# Mutations in a minibinder against VirK

The target was the VirK protein from Burkholderiaceae.

Target sequence: MVRKNSIVSSLVLSVAITSGTSFANANSSEGAFLESAVMAGKDIRVILDLSRCIEHGTQIPGPAVRGSVRPDTFMILSDHSIAFSNTHFTVPADNKPVQEFMKYRANGDGKVEFQTMVLDPINFSVLRKNQYDCEVNKGVKFFW

Starting binder: SLLDGVSPKQYLKRVKNLFKYLKEENKDNPKKNKLIDATIDAAEFAADNQIPGAKKIIKTLRELGVLAVEMAPDPEEGVKLFKRAKKELKAQ

Predicted structure:
Amino acid sequence: MVRKNSIVSSLVLSVAITSGTSFANANSSEGAFLESAVMAGKDIRVILDLSRCIEHGTQIPGPAVRGSVRPDTFMILSDHSIAFSNTHFTVPADNKPVQEFMKYRANGDGKVEFQTMVLDPINFSVLRKNQYDCEVNKGVKFFW
Amino acid sequence: SLLDGVSPKQYLKRVKNLFKYLKEENKDNPKKNKLIDATIDAAEFAADNQIPGAKKIIKTLRELGVLAVEMAPDPEEGVKLFKRAKKELKAQ
């Protein structure tokens, strides 16, 4: 189920909704609202565009990979950053199935670490890892 | 599901392979190694004691354990978390 801000909701109270939508359109403070969404149990979706991220330790943009995920595991860390993960089974171009363990750390300053760990699906040995430095609204977007 | 047809102990073995890699990667960080040990200890308890839903519990411990090892600024908080998790499993 996706639409918390359904068209029906946006139609009803234009005056009050205008004020509410102004708050939802917050810029760099969107990271601060993310912790509240996690604690409220919101269904959070993440939109990725790795070409808008930087390969960690370099100045090279990430690959042209775009997609969306719904993390099902979260951890609010002691510094108030938020870690998310999801796993999924996939078959890459070489037709050898893998499990991808995707991990995110969203800081309060709008930075997002994104890491992938590619696992053998039978024994969970680590086949490869990647890490990207992303920013909220520039490679990683959160919706709830 | 990825868990179908796999016993809790078989799934734990797979999870241990992942954490063996993380221990080697973090071999010079005793706090992270304690964290990994605490995570595995809780998962072993679930597998060994026929805890209802053991595979889902072990899956959750894997996910939280990896996040704590790789993302948390203070591994000692993760150690406390996973020791508490084991205590709660024992209280069932």
């Amino acid at each position: 189920m996706v639409r918390k801000n359904s068209i029906v909701s946006s139609l009803v109270l234009s005056v009050a909704i205008t004020s509410g939508t102004s708050f939802a359109n917050a810029n760099s403070s969107e990271g601060a609202f993310l912790e509240s969404a996690v604690m409220a149990g919101k269904d959070i979706r993440v939109i990725l565009d790795l070409s808008r991220c930087i390969e960690h330790g370099t100045q090279i943009p990430g690959p042209a990979v775009r997609g969306s995920v719904r993390p099902d595991t979260f951890m609010i860390l002691s510094d108030h950053s938020i870690a998310f993960s999801n796993t999924h089974f996939t078959v890459p171009a070489d037709n050898k199935p893998v499990q991808e363990f995707m991990k995110y750390r969203a800081n309060g300053d709008g930075k997002v670490e994104f890491q992938t760990m590619v696992l053998d699906p039978i024994n969970f040995s680590v086949l490869r890892k990647n890490q990207y430095d992303c920013e909220v609204n520039k490679g990683v977007k959160f919706f709830w | 599901s990825l868990l179908d047809g796999v016993s809790p102990k078989q799934y734990l073995k797979r999870v241990k392979n992942l954490f063996k890699y993380l221990k080697e990667e973090n071999k010079d960080n005793p706090k992270k190694n304690k964290l990994i040990d605490a995570t595995i200890d809780a998962a072993e308890f679930a597998a060994d004691n026929q805890i209802p839903g053991a595979k889902k519990i072990i899956k959750t411990l894997r996910e939280l354990g990896v996040l704590a090892v790789e993302m948390a600024p203070d591994p000692e908080e993760g150690v406390k978390l996973f020791k508490r998790a084991k205590k709660e499993l024992k209280a069932q």

All structures and binding outcomes described here came from computational prediction, and none was measured.

## The end of helix 3 and the loops

Step 1 made E70D in the starting binder, the initial template. E70 had formed salt bridges with target K103 and K129. Predicted affinity was essentially unchanged, and the template stayed. The shorter D70 reached only K103, suggesting that the bridge to K129 added little.

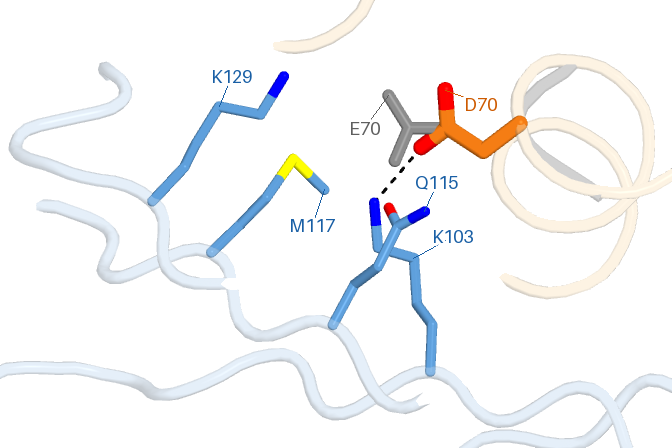
E70D near target K103 and K129, with the old side chain in gray, the new one in orange and target residues in blue. Here and below, any dashes link polar atoms that lie close in one sampled model; the text counts only contacts that most of the models share.

Step 2 combined L2S and M71D. L2 had touched target F89, while M71 lay against target A83, K103, Y104, R105 and Q115. The pair gave a predicted loss and was dropped. The model could not place this binder reliably, so its contacts are unknown. Both mutations replaced a hydrophobic side chain with a small polar one, which may have cost nonpolar contact.

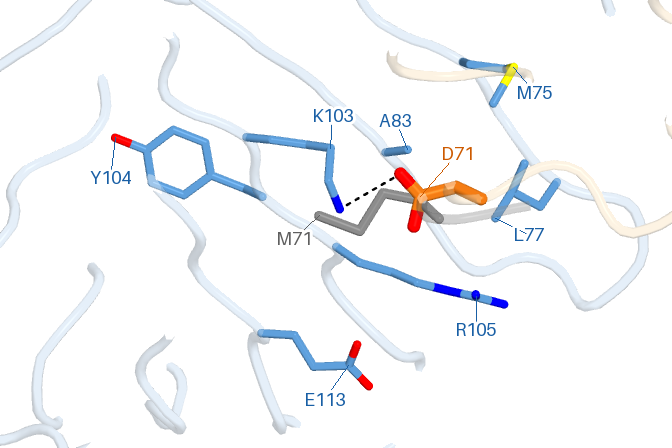
M71D with target A83, K103, Y104 and R105.

Step 3 tested P73G in the loop after helix 3, where the proline had rested on target L77 and D79. Predicted affinity fell sharply, and the proline was retained. No reliable binding position emerged. Glycine lacks both the contact surface and the rigidity of proline, and either could have mattered.

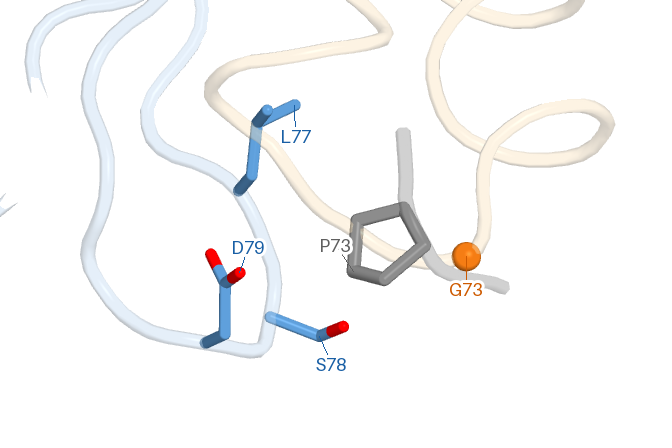
P73G, overlaid on the template's pose, beside target L77, S78 and D79.

## Helix 3 and the target's strands

Step 4 introduced L67M. The leucine had sat against target A83, F84, S85 and K103. The result was a large predicted gain, and this design became the template. M67 kept those contacts and also reached target T73 and M75, while binder R62 and E63 gained hydrogen bonds to target T87. A longer, flexible, unbranched side chain probably fitted this patch of strands more fully.

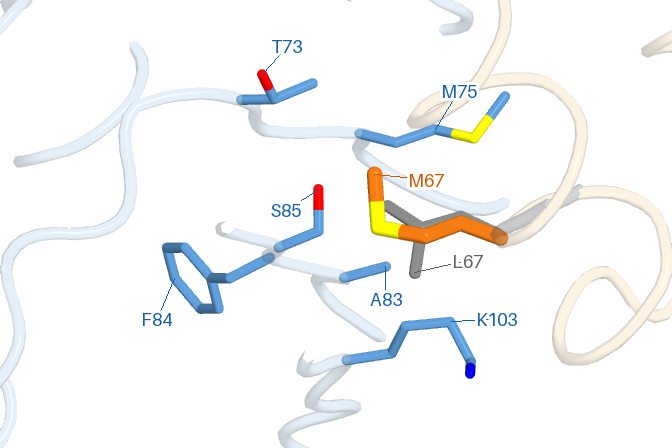
L67M among target T73, M75, A83, F84, S85 and K103.

Step 5 paired R14M with R62M. R14 had hydrogen-bonded to the backbone of target P121 and I122 and touched I122, N123 and F124. R62 had bonded to target T87 and also touched F124. Predicted affinity rose, and both mutations entered the template. The hydrogen bonds disappeared, but M14 still covered I122 through F124, and M62 met both F101 and F124. Uncharged side chains may suit these aromatic rings better, although neither mutation was tested alone.

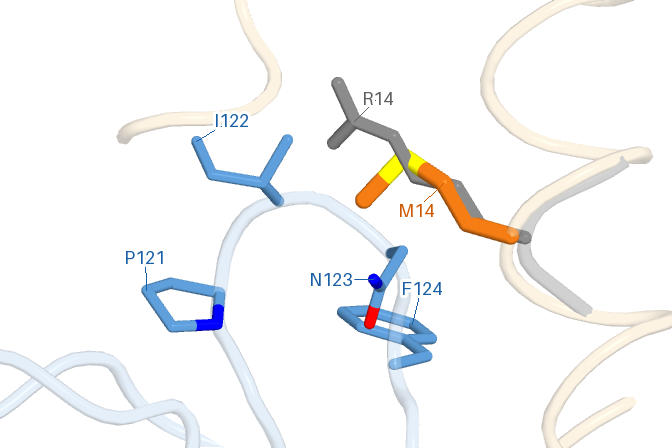
R14M beside target P121, I122, N123 and F124.

In step 6, K56L accompanied E63H. K56 had no lasting target contact. E63 had hydrogen-bonded to target T73, S85 and T87 and touched F101, close to the like charge of D72. The predicted effect was neutral, so the template was unchanged. L56 stayed clear of the target, while H63 lay against much the same patch and kept the S85 bond. Relief of charge repulsion may have offset the lost bonds.

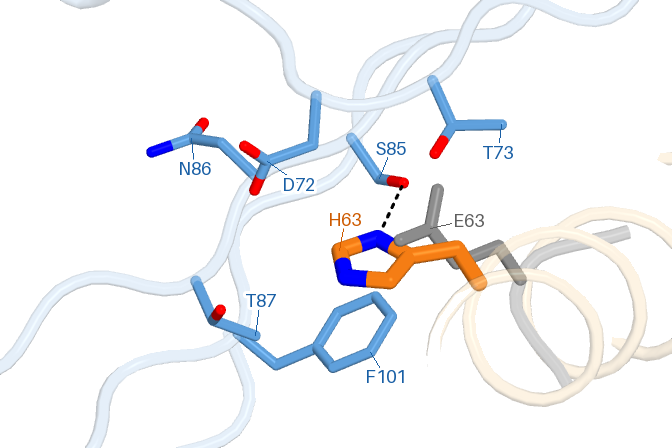
E63H with target D72, T73, S85, T87 and F101.

Step 7 brought back E70D together with M71Y. E70 had bridged to target K103, and M71 had touched K103, Y104, R105 and Q115. This produced a predicted gain, and both were carried forward. D70 kept the salt bridge and nestled against K103, while Y71 contacted A83, K103, Y104 and R105. The ring probably offered a broad surface to the long stems of the lysine and arginine. The neutral result of E70D in step 1 points toward the tyrosine, though that test used an earlier template.

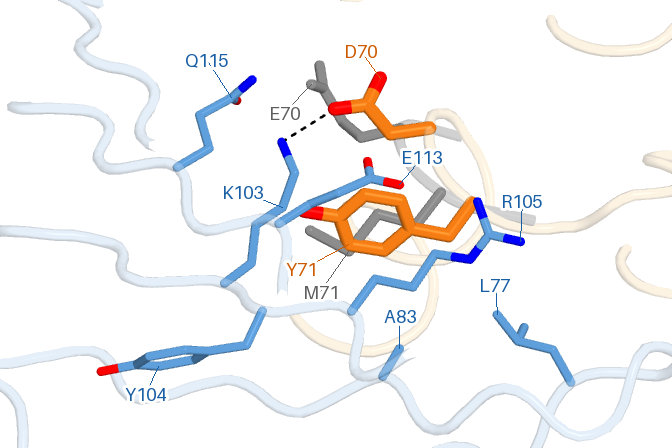
M71Y and E70D near target A83, K103, Y104 and R105.

Step 8 joined L2S with E63Q. L2 had touched target F89 and P121, and E63 had bonded to T73, S85 and T87 beside D72. Predicted affinity held level, and neither was adopted. S2 still touched F89, while Q63 bonded to D72, T73 and S85. The amide apparently substituted well for the acid. The tolerance of L2S here also made M71D the likelier cause of the predicted loss in step 2.

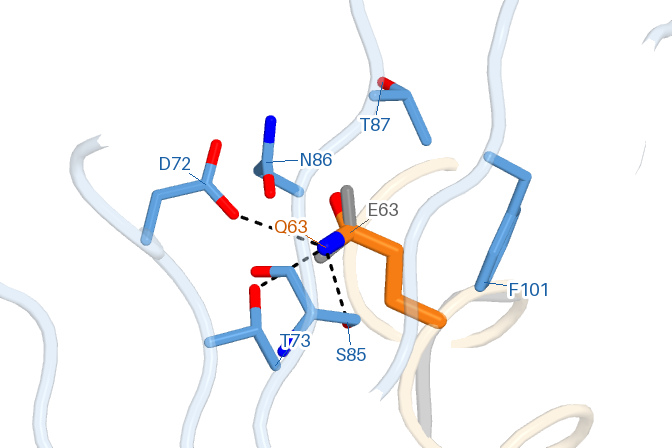
E63Q with target D72, T73, S85 and T87.

## Helix 1 and helix 3

Step 9 made E25W and V66Y. E25 had formed a salt bridge with target K129, and V66 had touched target F101. The predicted effect was strongly negative, and the pair was discarded. W25 only grazed K129. Y66 spread over F101, M102, K103 and M117 and made backbone hydrogen bonds, but binder Y11 and M14 lost contacts with target I122 through F124. The added bulk may have displaced helix 1, and the missing salt bridge may also have contributed.

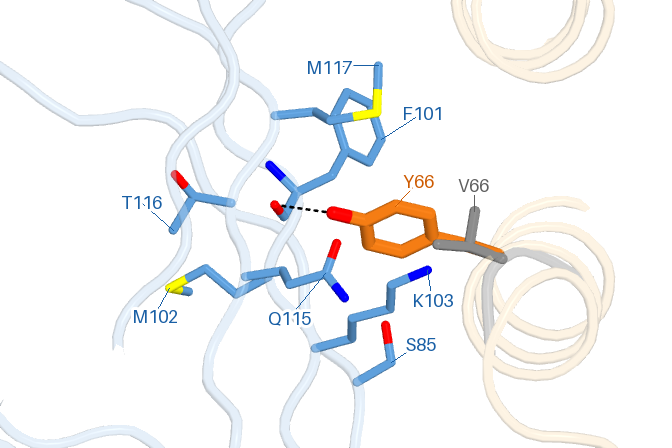
V66Y near target F101, M102, K103 and M117.

Step 10 tried L18Y with L64I. L18 had rested on target M117 and L119, and L64 on target T73 and M75. A large predicted loss followed, leaving the template in place. Y18 additionally reached V126, whereas I64 lost M75, and binder Y21 shifted toward M117. Crowding by the ring or a poorer fit of the branched isoleucine could each explain the result.

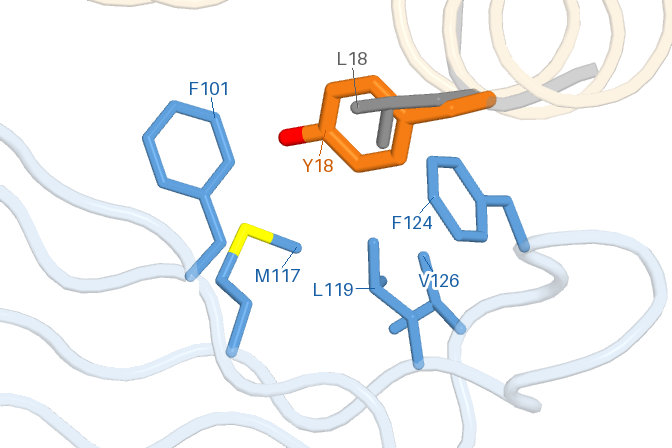
L18Y beside target M117, L119 and V126.

The mutations in step 11 were V15I and M67I. V15 had touched target F124, and M67 had spanned T73, M75, A83, F84, S85 and K103. Predicted affinity fell steeply, and neither was kept. I15 still met F124, but I67 reached only M75, A83 and F84, and binder E63 lost its bond to S85. The shorter side chain at 67, branched close to the backbone, was the more likely cause.

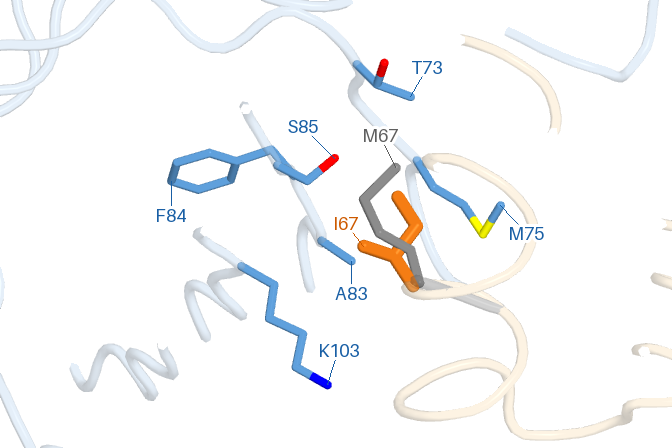
M67I with target T73, M75, A83, F84, S85 and K103.

Step 12 combined N17L and K59E. N17 had hydrogen-bonded to the backbone of target N123, and K59 had formed a salt bridge with target D72. The predicted effect was negative, so the template stood. L17 touched N123 and S125 but could not make the bond, and E59 merely brushed T87. Losing the backbone bond or placing another acid near D72 may have been responsible.

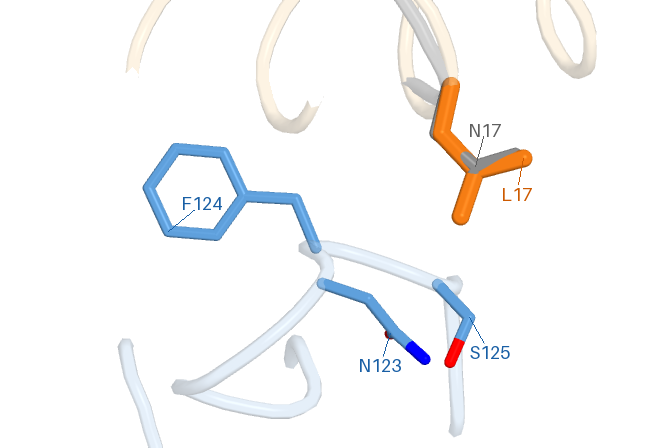
N17L beside target N123, F124 and S125.

Step 13 revisited M67I, this time with N17Q. In the template, M67 covered the strand patch around target A83 and N17 bonded to the N123 backbone. The outcome was a large predicted loss, and the design was set aside. Q17 touched N123 and S125 without the hydrogen bond, and I67 again lost T73, S85 and K103. The same pattern with a different partner strengthened the case against isoleucine at 67, without isolating it.

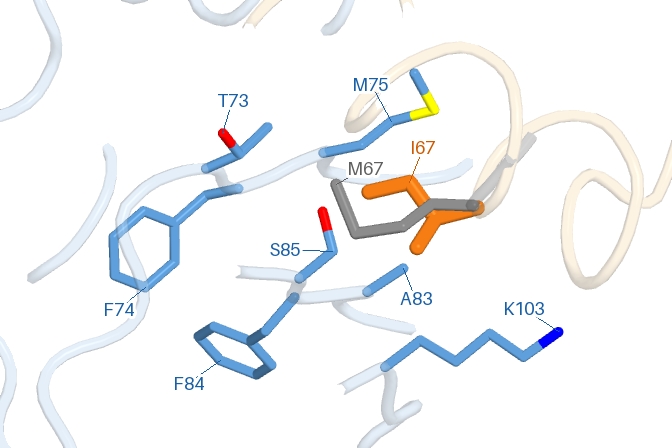
M67I among target T73, M75, A83, F84, S85 and K103.

Step 14 applied E25G and E63R. E25 had paired with target K129, and E63 had bonded to T73, S85 and T87. Predicted affinity fell substantially, and both glutamates were retained. G25 made no lasting contact. R63 formed a salt bridge with D72, but the S85 bond and binder K59's own bridge to D72 disappeared. The arginine may simply have displaced an existing pairing, while glycine removed another and could have loosened helix 1.

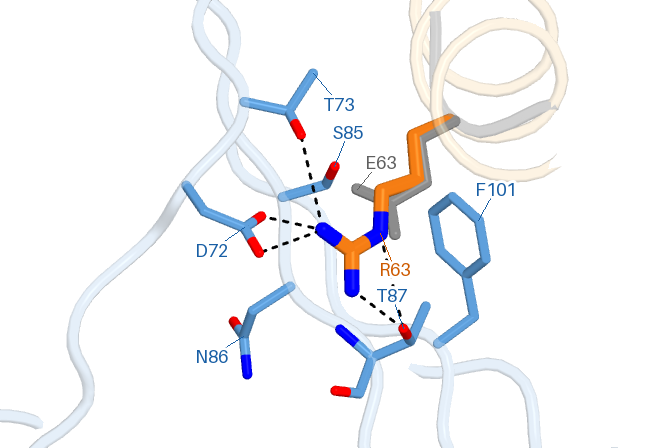
E63R with target D72, T73, S85 and T87.

Step 15 made N17D and Y21W on helix 1. N17 had bonded to the backbone of target N123, and Y21 had leaned on target V126 and K129. The pair brought a large predicted loss and was not kept. W21 held the same contacts, but D17 scarcely reached N123, and binder M14, V15 and L18 each lost some target contact. Aspartate lacks asparagine's hydrogen bond donor, and this or the larger ring may have unsettled the helix.

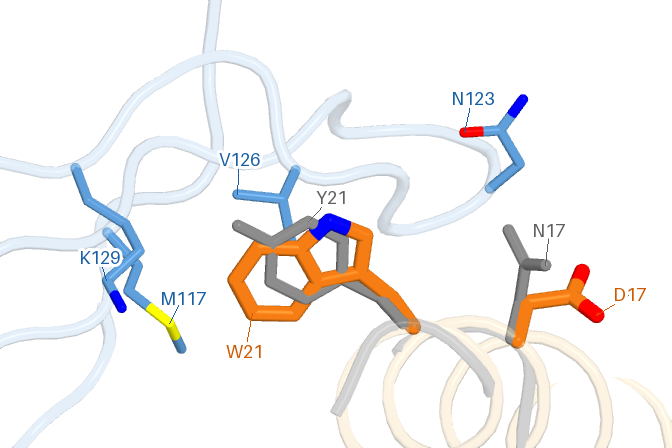
Y21W and N17D near target N123, V126 and K129.

## The rim and the polar patch

Step 16 tested Q10N alone. Q10 had made only glancing contact with target I122. Predicted affinity fell, and the glutamine stayed. N10 had no lasting target contact, but so small a change hardly explains the result. Asparagine's weaker preference for helices is one possibility.

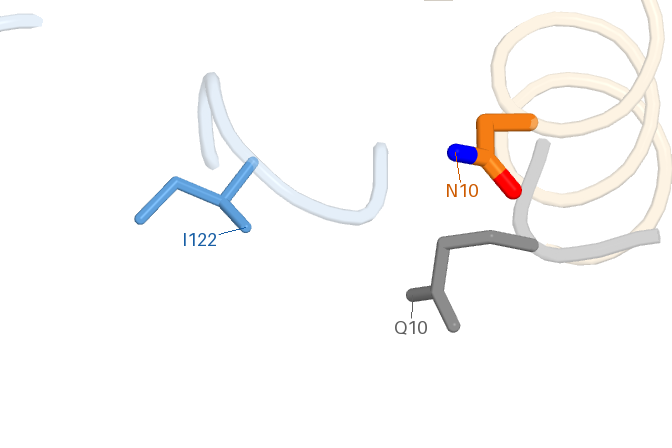
Q10N near target I122.

Step 17 tested E63I, replacing the glutamate that bonded to target T73, S85 and T87 beside D72. This gave a predicted loss, and the template was unchanged. I63 touched T73, T87 and F101 without hydrogen bonds, and binder K59, L64 and A68 lost contacts too. The hydroxyl groups here appear to need a polar partner. Glutamate, histidine and glutamine all bonded to S85, whereas arginine and isoleucine did not.

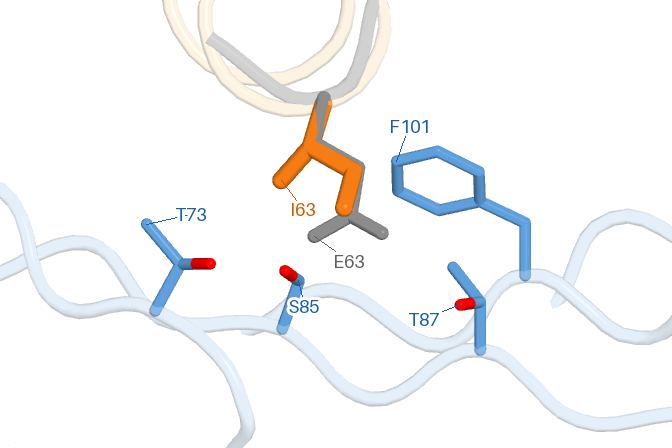
E63I with target T73, S85, T87 and F101.

Step 18 paired K59A with A72E. Binder K59 had bridged to target D72, and binder A72 had lightly touched target L77. There was no appreciable predicted change, and the template stayed. A59 lost contact with the target, while E72 hydrogen-bonded to the side chain and backbone of S78. The new bonds may have compensated for the salt bridge, or neither may have mattered much.

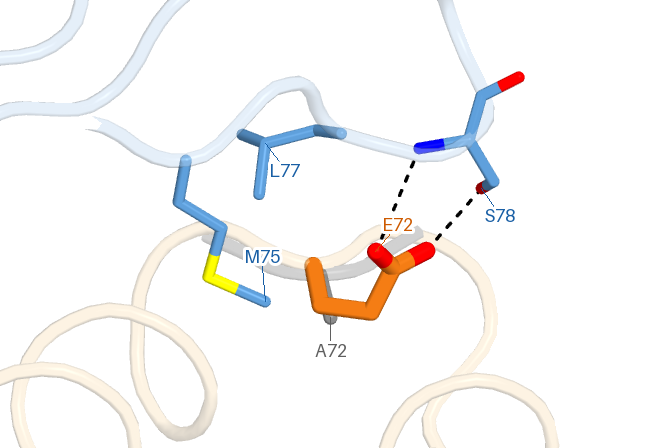
A72E beside target M75, L77 and S78.

## What the predictions favor against VirK

The best design was the template from step 7, carrying R14M, R62M, L67M, E70D and M71Y. It showed a large predicted gain over the starting binder, with a confidently modelled interface.

Final binder: SLLDGVSPKQYLKMVKNLFKYLKEENKDNPKKNKLIDATIDAAEFAADNQIPGAKKIIKTLMELGVMAVDYAPDPEEGVKLFKRAKKELKAQ

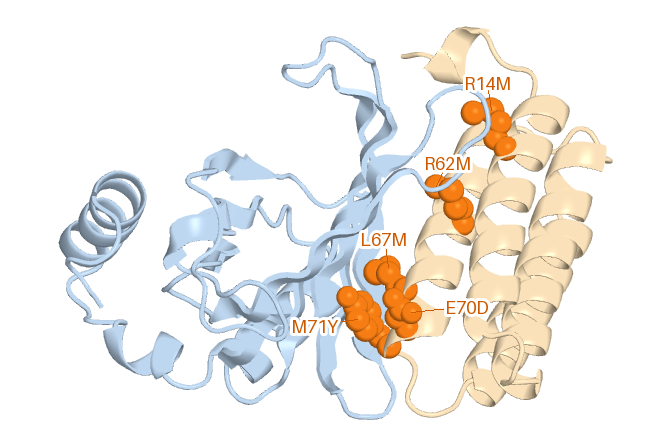
The whole final complex, with the target in pale blue, the binder in pale orange and the side chains that differ from the start as orange spheres.

The predictions favored helix 3 lying across the target's strands, with a long, flexible methionine at binder position 67 reaching from target T73 and M75 to S85 and K103. They also favored tyrosine at 71 against target K103 through R105, an acid at 70 paired with K103, and proline at 73. Position 63 suited a polar side chain able to bond to target S85, with glutamate, glutamine and histidine faring similarly.

Around target F101 and I122 through F124, methionines at binder 14 and 62 were preferred as a pair to arginines. Helix 1 did best with Q10, with N17 bonded to the target N123 backbone, and with E25 paired to target K129, although the evidence at 17 and 25 came only from paired mutations.

The clearest things to avoid were glycine at binder 73, isoleucine at 63 and asparagine at 10, each a predicted loss on its own. Paired mutations also argued against isoleucine at 67, aspartate at 71 and larger aromatic side chains at 18, 21 and 66, even where these added contacts.